Designing a minibinder for a Paenibacillus cytoskeletal protein

An isoleucine flanked by glycines stands out on the strands of our target, a polymer-forming cytoskeletal protein from Paenibacillus. A helical minibinder of 92 residues lies across these strands. Nothing here is measured in the lab: structures and binding effects alike are computed predictions.

The target sequence: MVEETVRHLLISGIGALKGGIFQEAKIEGVGDVDGDVVCTNFKLDGKVKVDGSVSAQKVEMNGVAFITGSLRSDSMSVQGKLEVKGDLIGEDLQLNAKLIVKGRCETESLRANGSLRMGMLNAGSVHIELNGTSHIAEIGGGHIHIQKQSAVSLNKWLKAPEIPPVSKLTAQMIEGDDIYLEYTTAAVVRGTNIIIGPGCKIGLVEYKAKFDQDKKAKVERAERI

The starting binder: MDDEEIAFLNFFKDQNPDDLLKALLEFMEDFLELIKSGILTGPAAKKMIKVQKRLFDMIKERMRKEGVSNEELIKKVEKMFEELEEAIKKKQ

In silico complex, binder last:
């Protein structure tokens, strides 16, 4: 029988390794991993492709990651670009990233700044600050807050920049308890308390308690349910 | 040193130096895109450039030891570092 010992994966440079079970995995450089990775802590400073799935308690990625399987983590911090061909499953996801998920994203909490592309997002709490173009066909949650990136300084405002801002989200369905949207185009938004902010174009709003909209938002139809 | 770290360094020895330069260039191009989009900023961006410079030095040393060179790819990497550093200054 194989007797387990504590193993650590430390990569510095450019290379390829097989997957496995590790206490900690750290990649500093450019790596290719063939097979599934199971570890307590996974840290990337660089670029990695994993031909398999990754399961960890804590994930920290700074750079570019491609995962052909699924990614599961209790705590995840990503700065850069992450593409997951399977599912993204977590508890606390904090992203400053371009995120592409071919499967579905399921988590307790999602806080993101950047652009997101996926078919389905389910989370107890969703907070997205848009930077670029996002597409999420279905969003389900408790609290959903989608806004334009709020970090614009007074210095940029005073300089009157000619920056063409492209910060948009498109969806088919957004359903939750408390919903606030900015710069979002959606066919249906359904919830208990719904506020439609600037830059939105919504086909149908179905609300149980409260509905309010910005004067410049476009809502074709609103119905209390 | 762990056996896994030693095995990774041995893999580096088996790779074609031109392919190592191309892998570094792809990493740098992805990184430049992230800087220009505003996703990577400040200290994280500077750390990534430091990693890339270390990789470049390792590849050049290997090419020197093997008596090989690819001036076209080396110039592309050097030009890319200039672009990366300029992009970081503009985004600070």

Each candidate adds mutations to the parent sequence, meaning the best binder so far. They carry forward only if that candidate becomes the new parent.

What do D30F and L34Q do in helix 2? Asp30 forms a salt bridge with the target's Lys47 and touches its Val64, while Leu34 rests on its Gly80 and Lys81. The pair is expected to hurt badly. No reliable pose emerges, so the loss of a charge pair and a nonpolar contact is only a plausible cause.

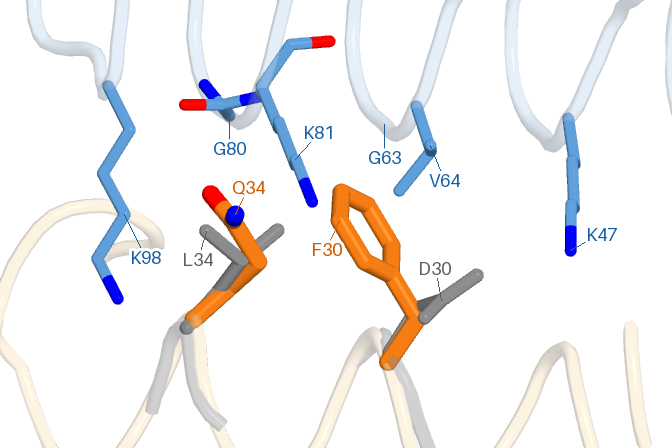
L34Q and D30F, laid onto the earlier pose near target Lys47, Val64 and Gly80, with old side chains gray, new ones orange and target residues blue. The close-ups each come from a single predicted structure, whose polar contacts are dashed; the text follows the consensus of the predictions, so the two can differ.

What about F27Y with L34F? On the same helix, Phe27 covers target Val30, Gly46 and Lys47, and Leu34 meets Gly80 and Lys81. This candidate is expected to be a far weaker binder, and it cannot be placed with confidence. Either larger side chain might crowd a close fit.

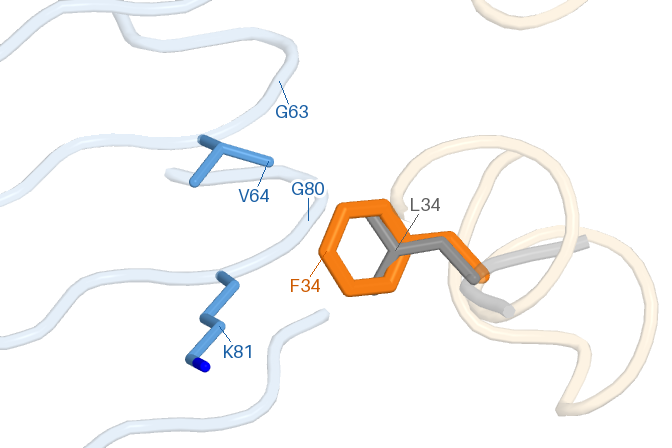
L34F beside target Gly63, Val64, Gly80 and Lys81.

How do E5Q and R54K fare? Glu5 in helix 1 grazes target Leu10, and Arg54 in helix 3 hydrogen-bonds to target Ser12. Little change is expected. Gln5 makes backbone hydrogen bonds with target Val6 and His8, and Lys54 keeps Ser12 while pairing with target Glu28. Losses elsewhere may cancel these gains.

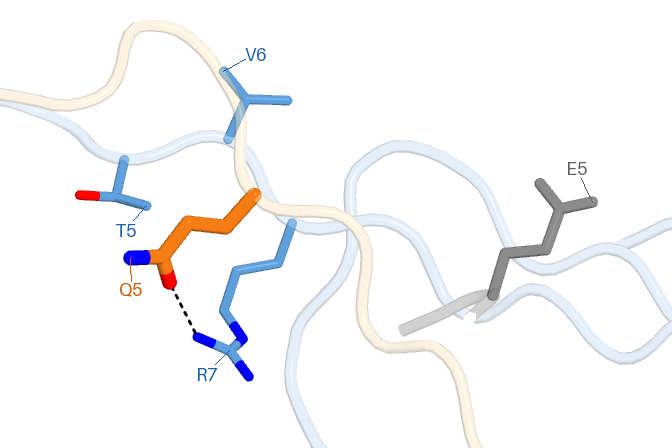
E5Q near target Thr5, Val6 and Arg7, with the old binder laid onto the new pose.

What happens with F8L and K47N? Phe8 in helix 1 brushes target Leu17, while the binder's own Lys47, in helix 3, pairs with target Asp45 near target Lys43. Binding is expected to stay about level. Leu8 reaches target Gly13 and Ile14, but Asn47 finds no lasting partner. Removing the lysine may shed attraction and repulsion together.

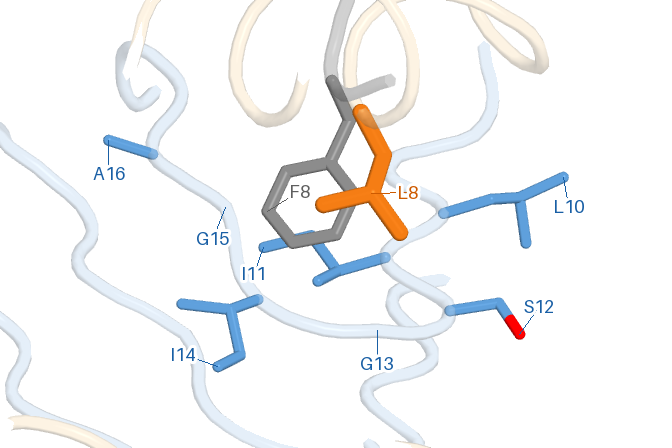
F8L beside target Gly13, Ile14 and their neighbors.

And I39T with V51S? Ile39, in the loop after helix 2, lies against target Asn96, Ala97 and Lys98. Val51 in helix 3 skims target Glu28, Gly29 and Asp45. These mutations are expected to hurt severely, leaving no dependable pose. Lost hydrophobic surface at either position could be responsible.

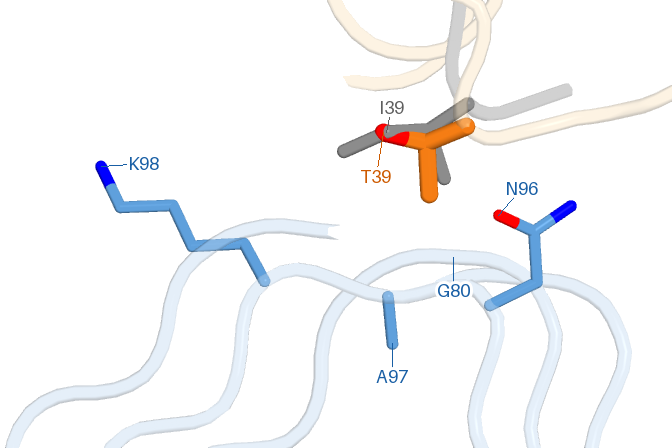
I39T near target Gly80, Asn96, Ala97 and Lys98.

Where do F8N and I39F lead? Phe8 has only its glancing contact with target Leu17, and Ile39 sits on the target's Asn96 to Lys98 stretch. The result is expected to be a far stronger binder and becomes the parent sequence. Phe39 keeps that stretch, spreads onto target Gly80, Gly114 and Asn131, and makes a backbone hydrogen bond with Gly80. A flat ring probably suits the backbone that glycines leave exposed. Asn8 only grazes target Leu10, though its share cannot be separated.

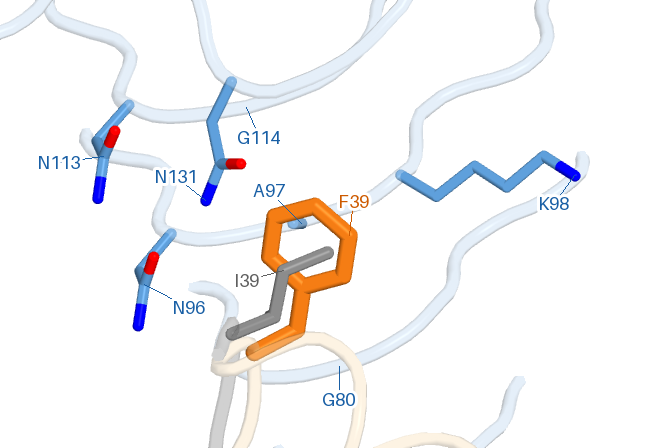
I39F among target Gly80, Asn96, Ala97, Gly114 and Asn131.

What comes of E5L and S37Q? In this parent, Glu5 pairs with target Arg7, and Ser37 in helix 2 lightly touches target Asn131. The expected effect is neutral. Leu5 gives up the salt bridge while Gln37 gains a backbone hydrogen bond to Asn131, perhaps an even trade.

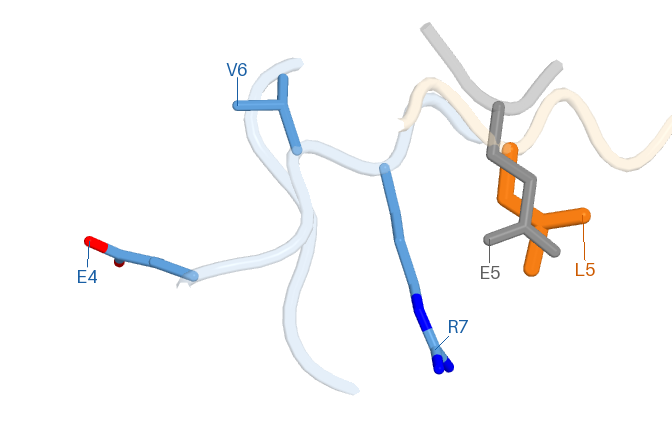
E5L near target Glu4, Val6 and Arg7.

How about I6N and L55I? Ile6 in helix 1 skims target His8 and Leu10, and Leu55 in helix 3 covers target Gly13 and Ile14. Together they are expected to help, and both enter the parent sequence. Asn6 has no stable contact and Ile55 keeps the same partners, so the contacts do not explain the gain.

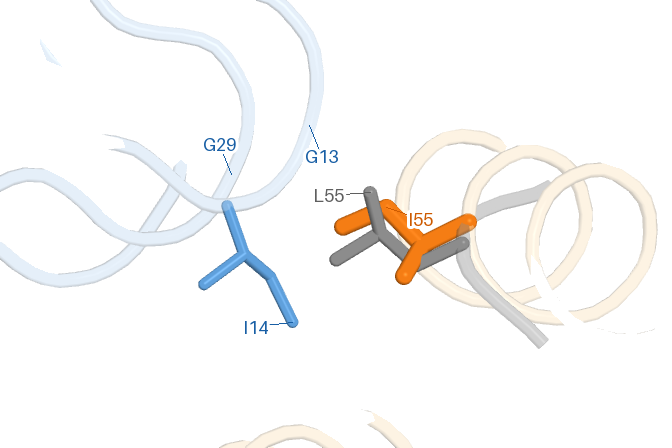
L55I beside target Gly13, Ile14 and Gly29.

What do F11L, T41S and K91M change? Phe11 in helix 1 lies over target Ile14, Gly15 and Ala16. The loop's Thr41 makes a backbone hydrogen bond to target Gln79, and Lys91 in helix 4 grazes target Lys156. No real shift is expected. Leu11 moves to target Leu17, Ser41 adds hydrogen bonding to Gln79, and Met91 remains peripheral, suggesting small, offsetting adjustments.

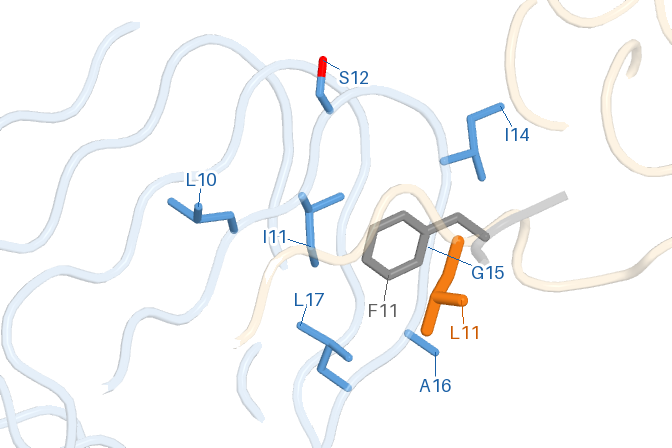
F11L near target Ile14, Gly15, Ala16 and Leu17.

What follows from F27S and V51H? Phe27 now covers target Gly29, Val30 and Gly46, and Val51 touches target Glu28. This candidate is expected to match its parent. Ser27 meets target Lys47, His51 reaches target Glu28 and Asp45, and the binder's Ala23 settles on target Ile14, which may compensate for the missing ring.

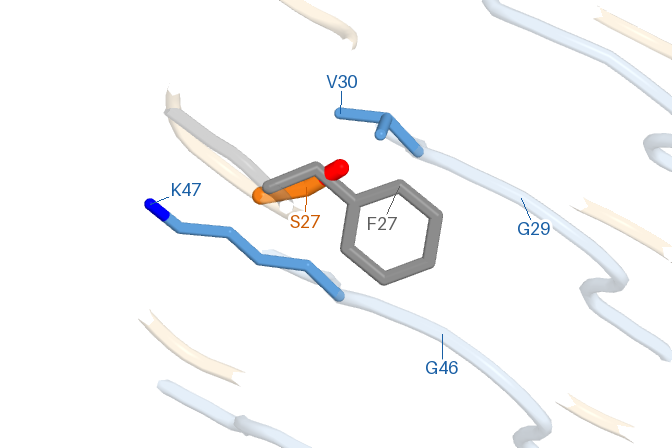
F27S beside target Gly29, Val30, Gly46 and Lys47.

How do E5M, D30Y and A44Y play out? Glu5 brushes target Leu10, Asp30 pairs with target Lys47, and Ala44 in helix 3 sits against target Asn62. A much weaker binder is expected. Met5 stays marginal, Tyr30 contacts target Lys47, Val64 and Phe66, and Tyr44 hydrogen-bonds to the Asn62 backbone. However, the salt bridge and some loop contacts vanish, suggesting that the added bulk cannot repay what it displaces.

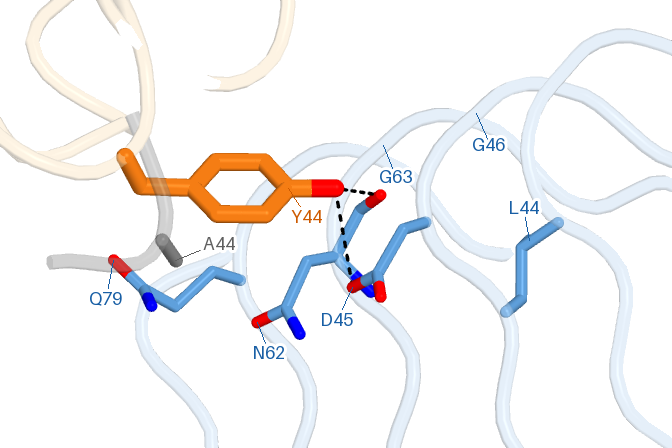
A44Y near target Asp45, Asn62 and Gln79.

What about F11Y and F39D? Phe11 covers target Ile14 to Ala16, while Phe39 spans target Gly80, Asn96, Ala97, Gly114 and Asn131. The combination is expected to hurt. Tyr11 keeps its partners, but Asp39 retains only Gly80 and Ala97. Its backbone hydrogen bond survives, pointing to lost ring coverage as the likelier cause.

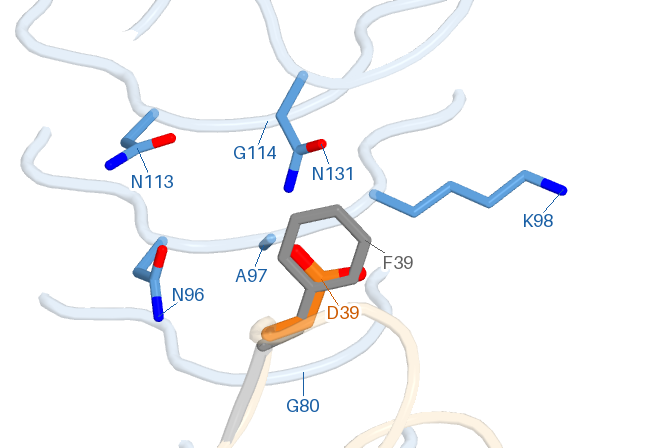
F39D among target Gly80, Asn96, Ala97, Gly114 and Asn131.

What if the mutations are A23F and A44M? Ala23 in helix 2 just reaches target Ile14, and Ala44 abuts target Asn62. This is expected to be a weaker binder. Phe23 rests on Ile14 and Met44 adds target Gln79, but the binder's Phe39 loses Asn131 and its Leu40 loses Asn62. As with tyrosine, bulk at position 44 may disturb the loop.

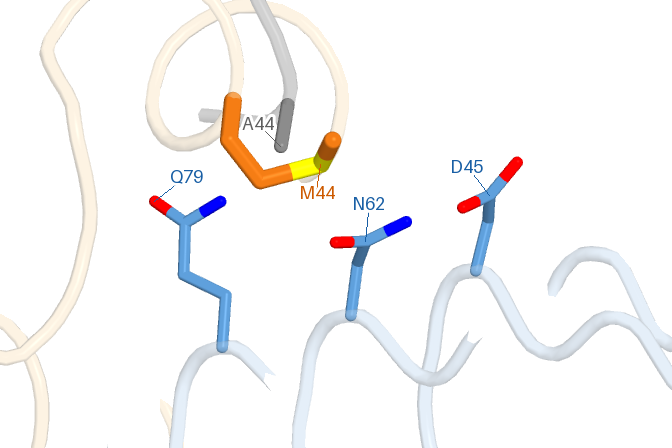
A44M beside target Asp45, Asn62 and Gln79.

How does helix 2 respond to A23I, E26D and F31H? Ala23 grazes target Ile14, and neither Glu26 nor Phe31 holds a steady contact in this parent. The trio is expected to help, giving a new parent sequence. Ile23 spans target Ile14 and Val30, Asp26 forms a salt bridge with target Lys47, and His31 has no lasting partner. Hydrophobic filling and a better-placed charge are plausible reasons, though neither is tested alone.

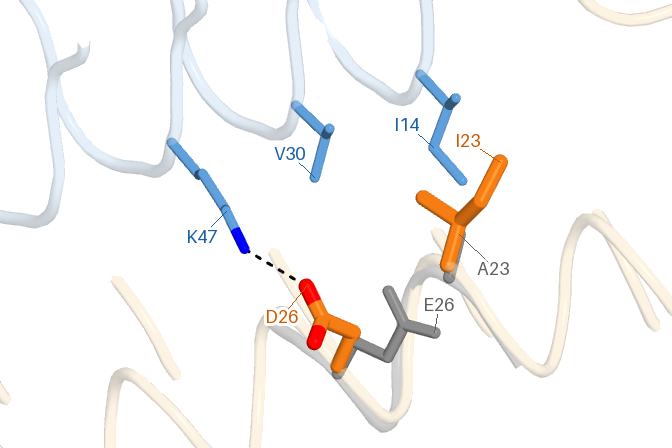
A23I and E26D near target Ile14, Val30 and Lys47.

What do F11L and T41S do in this setting? Phe11 still covers target Ile14 to Ala16, and Thr41 hydrogen-bonds to target Gln79. They are expected to make little difference. Both replacements keep those partners, which probably explains the tie, and Ser41 also touches target Trp157.

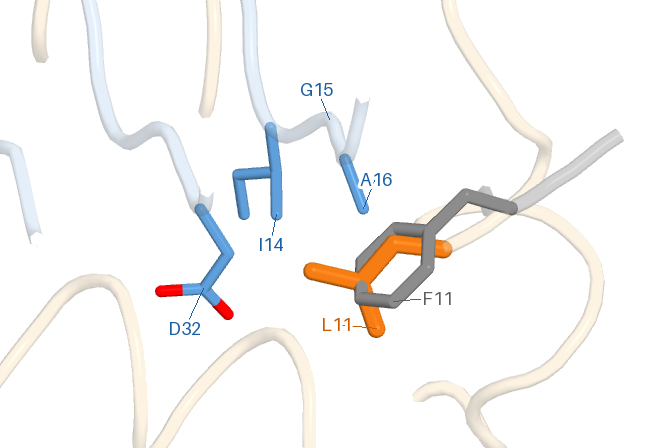
F11L beside target Ile14, Gly15 and Ala16.

And F11Q with K47F? Phe11 has the same contacts, while the binder's Lys47 pairs with target Glu28 and Asp45 near target Lys43. Expected binding is about the same. Gln11 only skims target Ala16 and Leu17, and Phe47 lies against the acids. The binder's Phe12 picks up target Ile14, possibly covering for its neighbor.

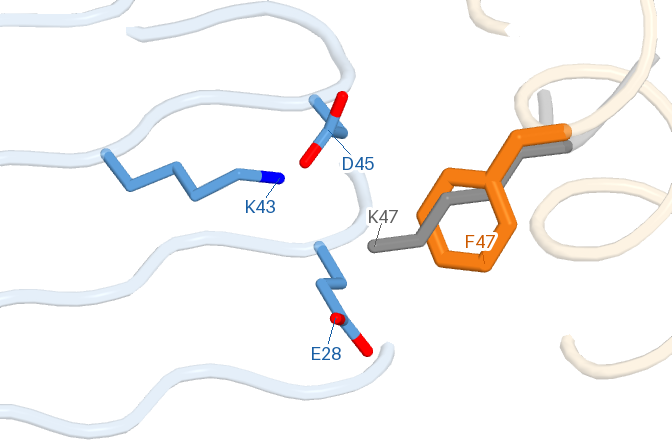
K47F near target Glu28, Lys43 and Asp45.

What results from N10K, F11L and M48L? Asn10 in helix 1 has no regular partner, Phe11 covers target Ile14 to Ala16, and Met48 in helix 3 touches target Asp45, Gly46 and Asn62. They are expected neither to help nor to hurt. Lys10 stays free, Leu11 keeps its patch, and Leu48 holds only Asp45, suggesting some tolerance at position 48.

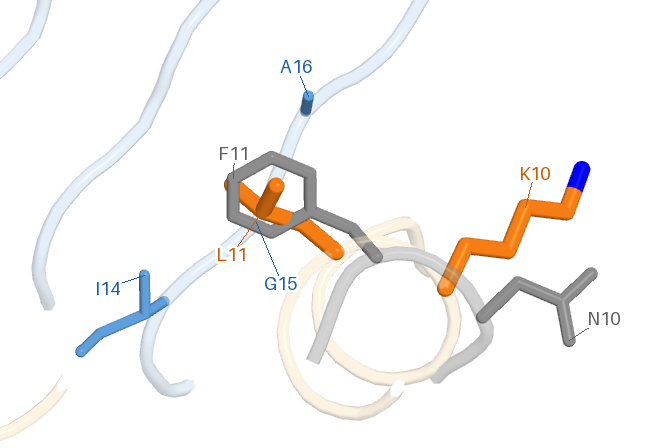
F11L and N10K with target Ile14, Gly15 and Ala16.

The best design carries I6N, F8N, A23I, E26D, F31H, I39F and L55I. It is expected to be a far stronger binder than the start, and its interface is confidently predicted.

Its sequence: MDDEENANLNFFKDQNPDDLLKILLDFMEDHLELIKSGFLTGPAAKKMIKVQKRIFDMIKERMRKEGVSNEELIKKVEKMFEELEEAIKKKQ

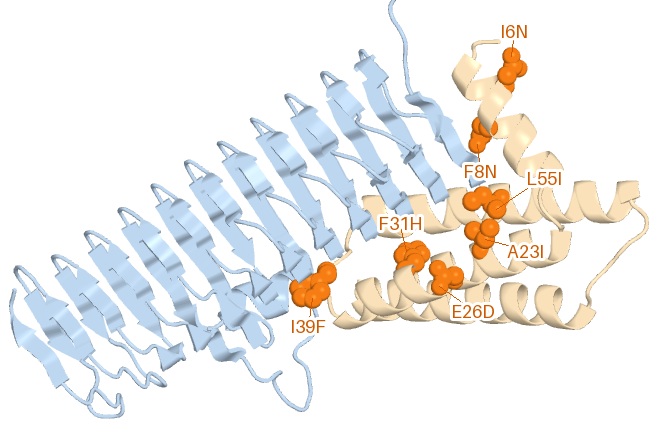
The final complex, with the target pale blue, the binder pale orange and side chains that differ from the start as orange spheres.

For this target, the predictions favor close nonpolar coverage of its glycine-rich strands, although mutations always come in groups, so each preference is an inference. On the binder, that means phenylalanine at position 39 over target Gly80 and Gly114, leucine at 34, and isoleucines at 23 and 55 around target Ile14. They also favor aspartates at 26 and 30 facing target Lys47, a small hydroxyl side chain at 41 beside target Gln79, and alanine at 44 against target Asn62.

Binder positions 11 and 47 appear forgiving. The changes to avoid are those that accompany weaker predicted binding: a small polar residue at 39, an aromatic ring in place of Asp30, glutamine or phenylalanine at 34, and bulk at 44.